Engineer: What is the target, and where does the binder sit?

Analyst: It is an archaeal NusA-like transcription termination signal-binding factor. The site spans its N-terminal strand, the following helix and neighbouring stretches. Nothing here rests on binding measurements; every structure and outcome is computed.

Engineer: The target sequence is: MTLLITNDTLALVSALEKISNARVIECIDSEKELIYIVQEGDARLAIGKNGENAKRLSRDAGKNVQIVEISEDPVKFVKNYIGNRMDYSVELKESSIIITTDDYNKGRIIGKGGTKVKILGSLLKRHYNLQVKVN

The starting 86-residue minibinder is: NSEEEGALRFRIRSRRSGDRLTAEVEGESGSIPALVYQALRYIVELQFRAMAASGAEEAEEEVTVPASPRAKERLMRRLERELAAQ

Computed backbone of the complex, before any changes:
């Protein structure tokens, strides 16, 4: 498999590491948000007291910041990514994560232009060798 | 080499194009566990710093991330020290 890492990506990771004691895995820079993947258990360190670290990074980048914990369990990782503000189920079948939800929430999970699900798919492939499907 | 049991091997090829440094990391595995990814990120950061210091426009390195948790932790601590020294 082949992975690309750039100095821009490293700079984004460093920005969070310098203001927190969180163990940062990677940062994905999308048009709408920065998505930081951190070690399991480190989300509170990354976010900071009263969200101060996340707020600072958001102001500096001019976009929303999302902090997501990695997990040994890919189902838990997907739940960390999507969050708990909508109803859906997640199951692992063969080499695929299957997300099942209603038509309204499906659009929210997929994101504008499919961006959110594409990012999730790349993370699942990169760290777990899994594909993603939204039903 | 005896540290090879269960270790993950990667080839890191980096290049400069203007102000952009890009590392292509090729490995034998279909995926990269998060801790291994973190180690690779630190190694790439050190390689980028070396390229900047030398003016090199290309670099290539083969690295092994050990399977043993203890050996992996020693690697991470060494990399963190090297990054902090600069």
């Amino acid at each position: 498999m082949t992975l690309l890492i750039t100095n821009d990506t490293l700079a984004l990771v460093s920005a969070l590491e310098k203001i927190s004691n969180a163990r940062v895995i990677e940062c994905i820079d999308s048009e709408k948000e920065l998505i930081y993947i951190v070690q399991e258990g480190d989300a509170r360190l990354a976010i900071g007291k009263n969200g101060e670290n996340a707020k600072r990074l958001s102001r500096d980048a001019g976009k929303n910041v999302q902090i997501v914990e990695i997990s040994e369990d890919p189902v838990k990782f997907v739940k960390n990514y999507i969050g708990n503000r909508m109803d859906y189920s997640v199951e692992l079948k063969e080499s695929s994560i299957i997300i099942t939800t209603d038509d309204y929430n499906k659009g929210r999970i997929i994101g504008k232009g499919g961006t959110k699900v594409k990012i999730l798919g790349s993370l699942l492939k990169r760290h777990y060798n899994l594909q993603v499907k939204v039903n | 080499n005896s540290e090879e049991e269960g270790a993950l091997r990667f080839r890191i090829r980096s290049r400069r194009s203007g102000d952009r440094l890009t590392a292509e990391v090729e490995g034998e595995s279909g995926s990269i566990p998060a801790l291994v990814y973190q180690a690779l990120r630190y190694i790439v950061e050190l390689q980028f710093r070396a390229m900047a210091a030398s003016g090199a426009e290309e670099a290539e390195e083969e690295v092994t991330v050990p399977a043993s948790p203890r050996a992996k932790e020693r690697l991470m601590r060494r990399l963190e020290r090297e990054l902090a020294a600069q």

How do they meet?

Analyst: The binder's second strand pairs with the target's first: binder L21, A23, V25 and G27 make backbone hydrogen bonds to target N7, I5, L3 and M1. The binder's first helix lies alongside, its R41 forming a salt bridge with target E17. This design is our initial baseline.

Engineer: How does L21->H + G30->S + I32->D in the binder compare with it?

Analyst: It falls short in predicted affinity. H21 keeps the bonds to target N7, and S30 only grazes the target. Loop residue I32 lay against target M1 and L3 and hydrogen-bonded to R126 and H127, whereas D32 holds nothing steadily. Putting a charge beside those hydrophobic residues is the likely cost.

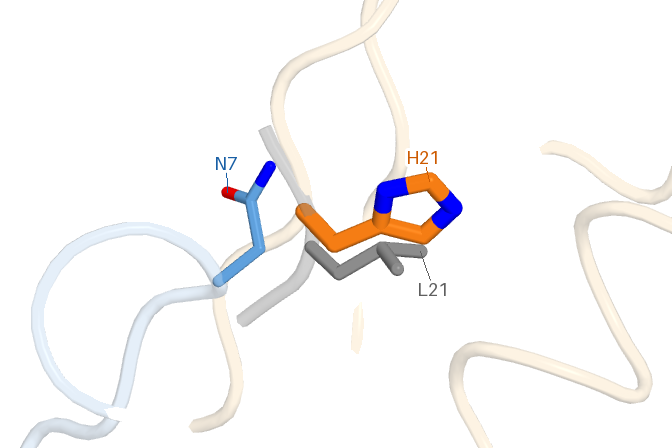
L21->H beside target N7, with the old side chain gray, the new one orange and target residues blue. Each close-up shows one of several predicted models, with close polar atoms joined by dashes; the text counts only contacts that most of the models share.

Engineer: Does R20->M + A23->P + S31->L do anything to binding?

Analyst: Yes, it greatly weakens predicted binding, leaving no reliable placement to inspect. I suspect proline, which lacks the backbone NH used in strand pairing, here with target I5, but the substitutions are not separated.

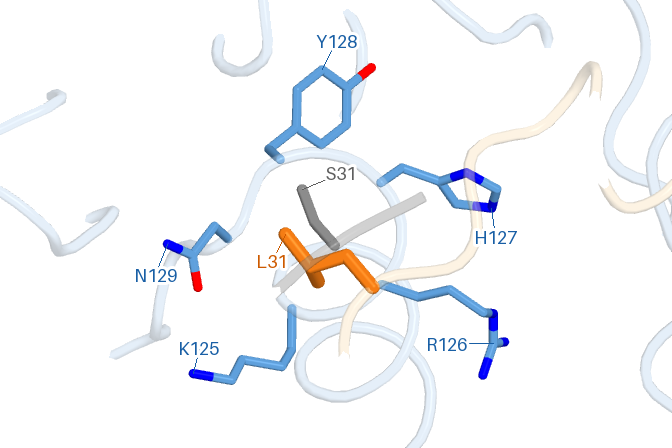
S31->L with target K125 through N129.

Engineer: Is L21->W + E26->Q beneficial, detrimental or neutral?

Analyst: Neutral, as predicted. W21 retains the bonds to target N7, which use the binder's backbone and so plausibly tolerate varied side chains. Q26 loosens the contact with target T2 at little apparent cost.

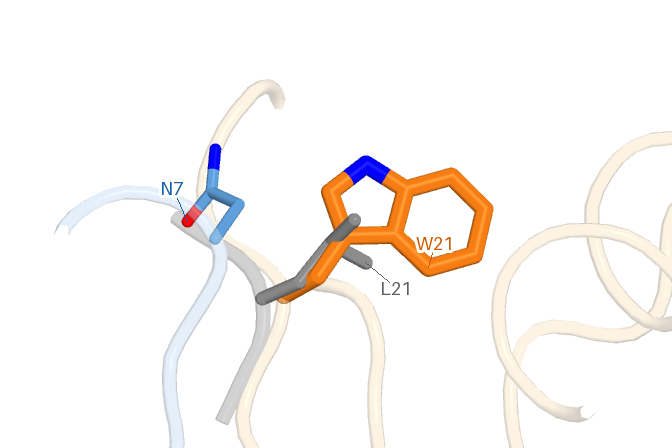
L21->W beside target N7.

Engineer: In which direction does A23->L + A34->M push binding?

Analyst: Sharply downward in the prediction, with no trustworthy arrangement of the complex. A23 paired with target I5, and helical A34 nestled against target I25 and I70. Either larger side chain could crowd the fit.

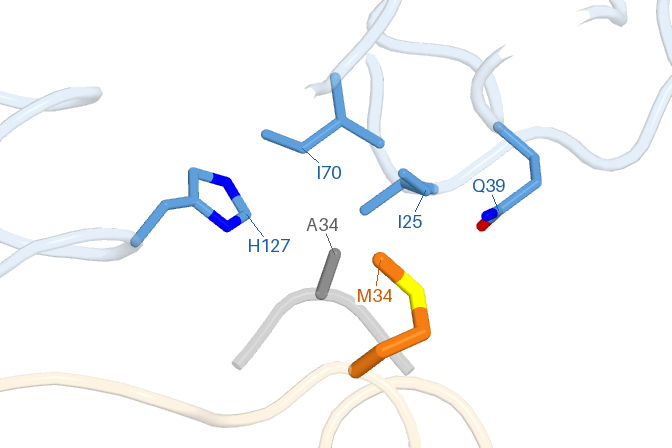
A34->M with target I25, Q39, I70 and H127.

Engineer: How would you rate V25->S + E26->I + I32->D?

Analyst: Very harmful, by the prediction. S25 still pairs with target L3, though serine favors strands less than valine does. I26 only brushes target M1 and T2, and D32 again gives up isoleucine's contacts. The losses may add up.

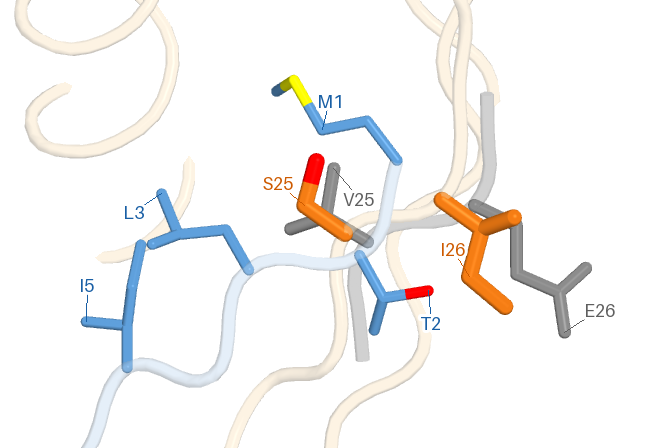
V25->S + E26->I along target M1, T2, L3 and I5.

Engineer: How does A23->N + E26->Q + G30->A compare with the baseline?

Analyst: It is predicted to bind less well. N23 adds a hydrogen bond and contact with target I5, Q26 loosens from T2, and A30 stays peripheral. Binder E45 loses target L10. The contacts give no clear explanation, though every candidate replacing A23 so far has suffered.

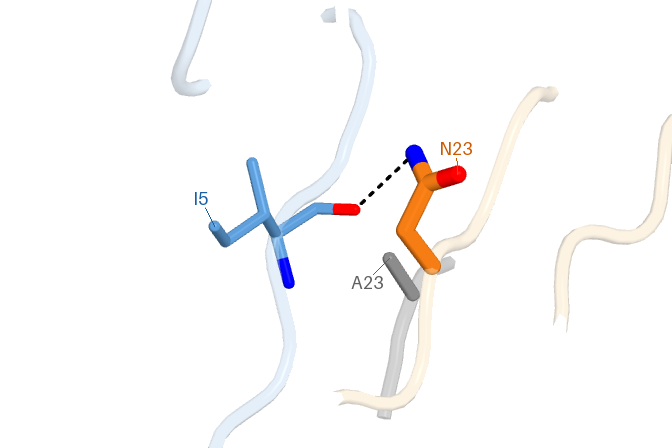
A23->N beside target I5.

Engineer: Does L21->E + G30->L affect binding?

Analyst: Yes, it strengthens predicted binding, and this candidate becomes the baseline. E21 keeps the same contacts with target N7. Leucine gives the loop a side chain that rests on target N129, which glycine hardly reached. That may be the gain, although neither substitution appears alone.

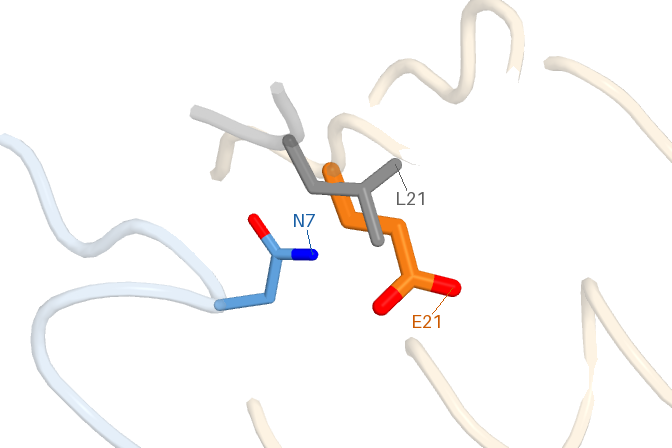
L21->E beside target N7.

Engineer: Which label fits S31->W + I32->E?

Analyst: Detrimental, in the model. Position 31 leaves target Y128 and N129 for S71 and E72, E32 loses isoleucine's hold on M1, L3, R126 and H127, and binder L30 slips off N129. An acid at 32 again appears to dislodge the loop.

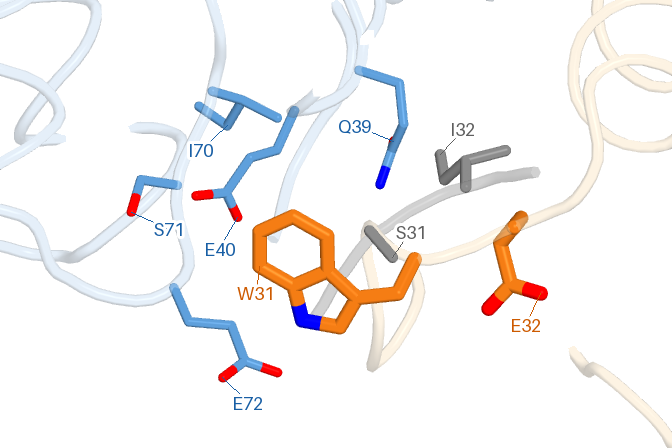
S31->W + I32->E with target Q39, E40, I70, S71 and E72, the old binder laid onto the new pose.

Engineer: Which way does G27->V + Q38->R move binding?

Analyst: Upward, the prediction says, so both carry forward. V27 adds side-chain contact to its backbone bond with target M1. In the helix, Q38 touched target I25, while the longer R38 also spans R23 and V24. The broader contact may outweigh sitting near the like-charged R23.

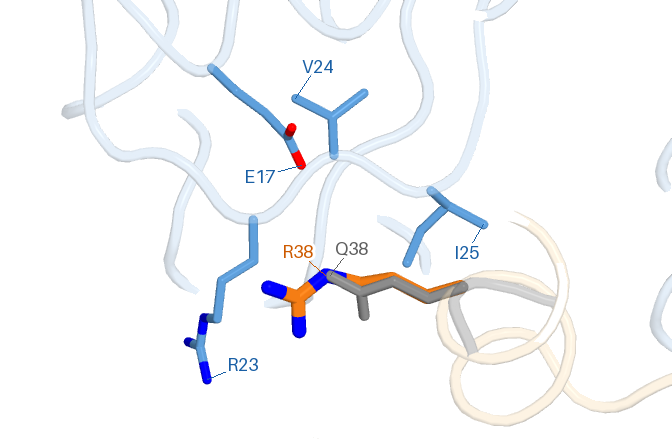
Q38->R with target E17, R23, V24 and I25.

Engineer: What is your rating of T22->V + R41->Y?

Analyst: Harmful, going by the prediction. Position 22 merely shifts from target L4 to T6. Y41 touches target I5, T9, L10, V13 and E26 but forfeits arginine's salt bridge to E17 and hydrogen bonds to the V24 and I25 backbone. Binder R38 picks up E17, apparently without making up for that network.

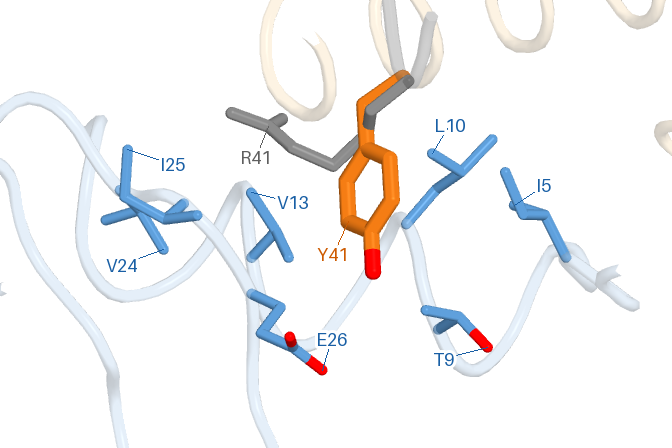
R41->Y among target I5, T9, L10, V13, V24, I25 and E26.

Engineer: How does V27->G + S29->F + P33->D compare?

Analyst: It outperforms the baseline in predicted affinity and replaces it. Restored G27 keeps only the backbone bond to target M1, and D33 makes little contact. S29 offered a backbone bond to M1; F29 instead sets its ring against M1, T2, L3 and R126, plausibly covering hydrophobic surface. The loop rearranges, with binder L30 gaining target H127 and Y128 as S31 lets go. R38 forms a salt bridge with target E17 in this design.

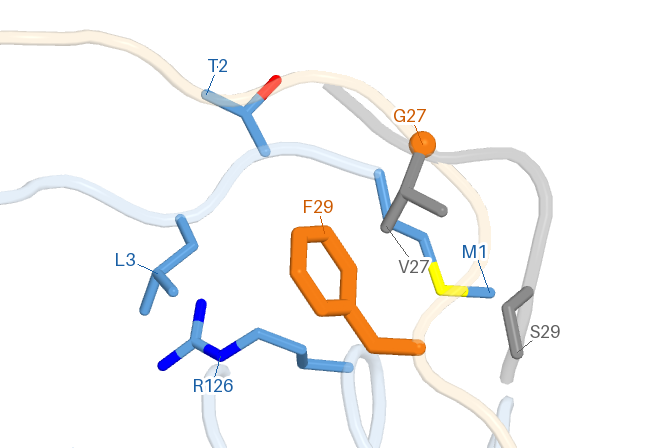
S29->F + V27->G with target M1, T2, L3 and R126, the old binder laid onto the new pose.

Engineer: Does F29->E + D33->W change binding?

Analyst: Yes, it weakens it greatly in the prediction. E29 trades the ring's contacts for a salt bridge to target K125, W33 stays marginal, and binder L30 loses target H127, Y128 and N129. An exposed ion pair seems a poor replacement for that hydrophobic anchor.

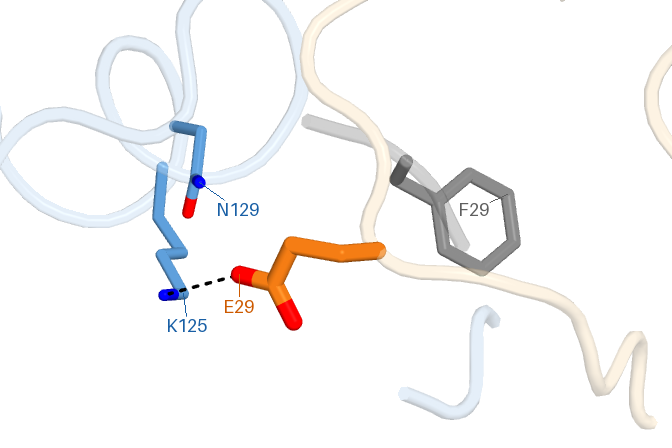
F29->E with target K125 and N129, the old binder laid onto the new pose.

Engineer: What label does E26->R + A34->V get?

Analyst: Neutral, as computed, so the baseline stays. R26 reaches target T2, which glutamate now only skims. V34 keeps alanine's contact with target R23 but loses a backbone hydrogen bond to Q39. Modest extra bulk seems tolerable there.

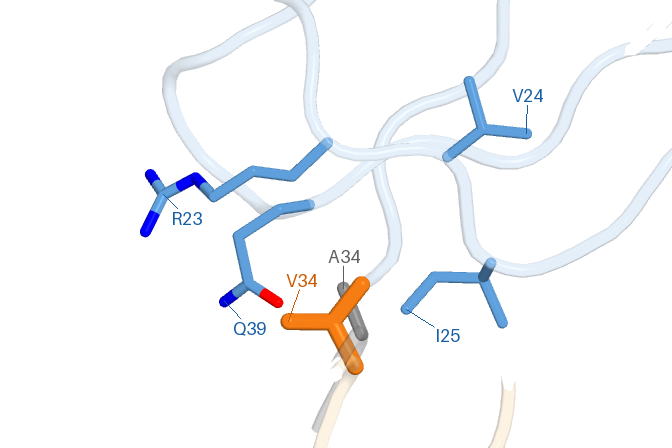
A34->V with target R23, V24, I25 and Q39.

Engineer: Where does E21->Q + R38->L + F48->W take binding?

Analyst: Far downward, by the prediction. Q21 preserves the bonds to target N7, and L38 drops the E17 salt bridge. Helical F48 sat against target T6, N7 and L10; W48 also reaches I5 and may be too bulky. The blame cannot be apportioned.

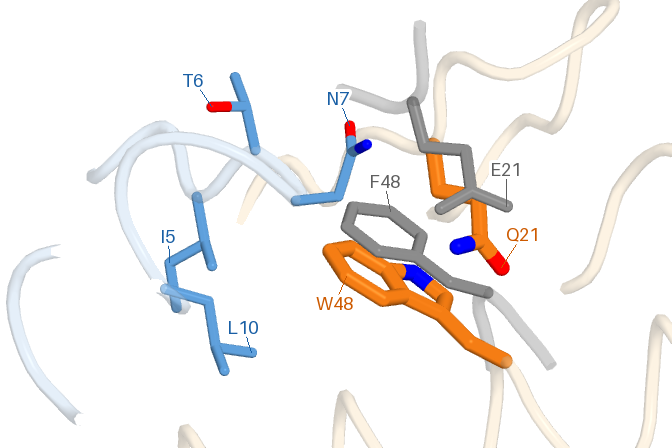
F48->W + E21->Q with target I5, T6, N7 and L10.

Engineer: How do you rate E26->N + R38->Q + E45->A?

Analyst: Neutral, most likely, in predicted binding. N26 gains a hydrogen bond to target T2, Q38 loses the E17 salt bridge, and A45 withdraws from L10. Unless the new bond compensates, R38's salt bridge looks dispensable, so its loss alone probably doesn't explain the previous candidate.

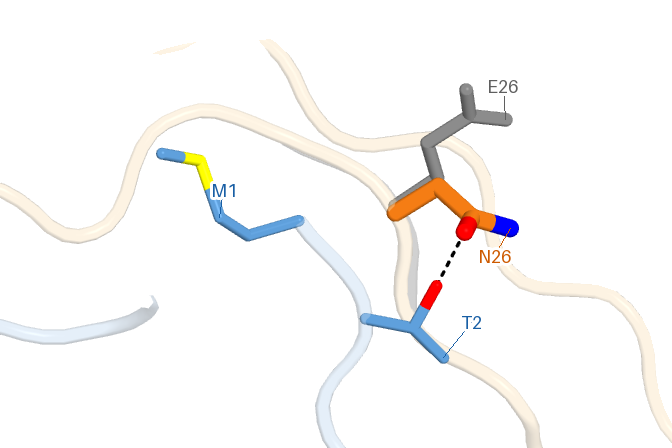
E26->N beside target M1 and T2.

Engineer: How does V25->I + R38->Y + V44->L stand against the baseline?

Analyst: It falls far short in predicted affinity. I25 adds contact with target I5, which L44 touches as valine did. Y38 swaps the salt bridge for hydrogen bonds to target E17 and V24. Meanwhile binder Y37 loses target L3, and R41 loses its bond to target I25. The extra bulk may pry the helix away.

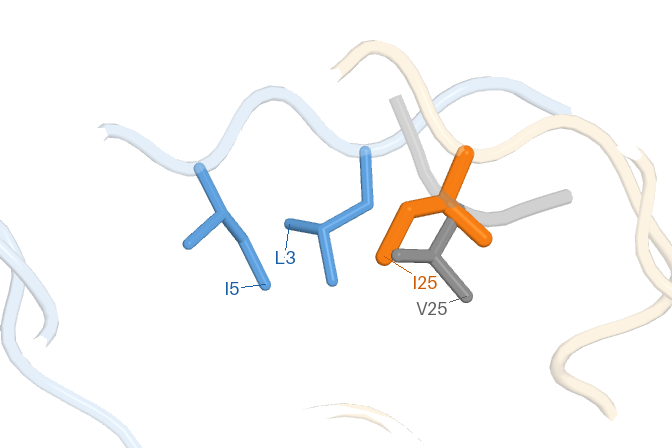
V25->I with target L3 and I5.

Engineer: Which design is best overall?

Analyst: The one carrying L21->E + S29->F + G30->L + P33->D + Q38->R. It is predicted to bind far better than the start, with a confidently modelled interface.

Its sequence is: NSEEEGALRFRIRSRRSGDRETAEVEGEFLSIDALVYRALRYIVELQFRAMAASGAEEAEEEVTVPASPRAKERLMRRLERELAAQ

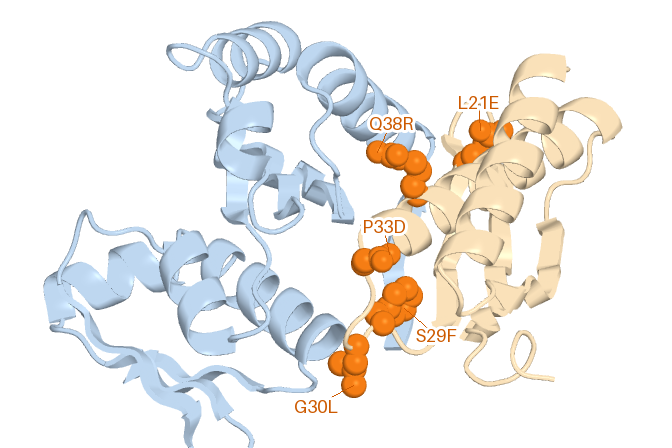
The final complex, target pale blue and binder pale orange, with side chains that differ from the start as orange spheres.

Engineer: So what does this target want from a binder?

Analyst: The predictions favor unbroken strand pairing from binder positions 21, 23, 25 and 27 to target N7, I5, L3 and M1, with alanine at 23 and valine at 25. Positions 21 and 26 appear permissive. In the loop, they favor an aromatic at 29 against target M1 and L3, and leucine at 30 against H127 through N129. In the helix, they favor keeping Y37 on target L3, I25 and H127, R41 bonded to E17 and the V24 and I25 backbone, and V44 and F48 against I5 and L10 respectively, with arginine or glutamine at 38.

Since the substitutions come in groups, the warnings are inferences: avoid proline in the pairing strand, acids at 29 or 32, and extra bulk around target I5, even when it adds contacts.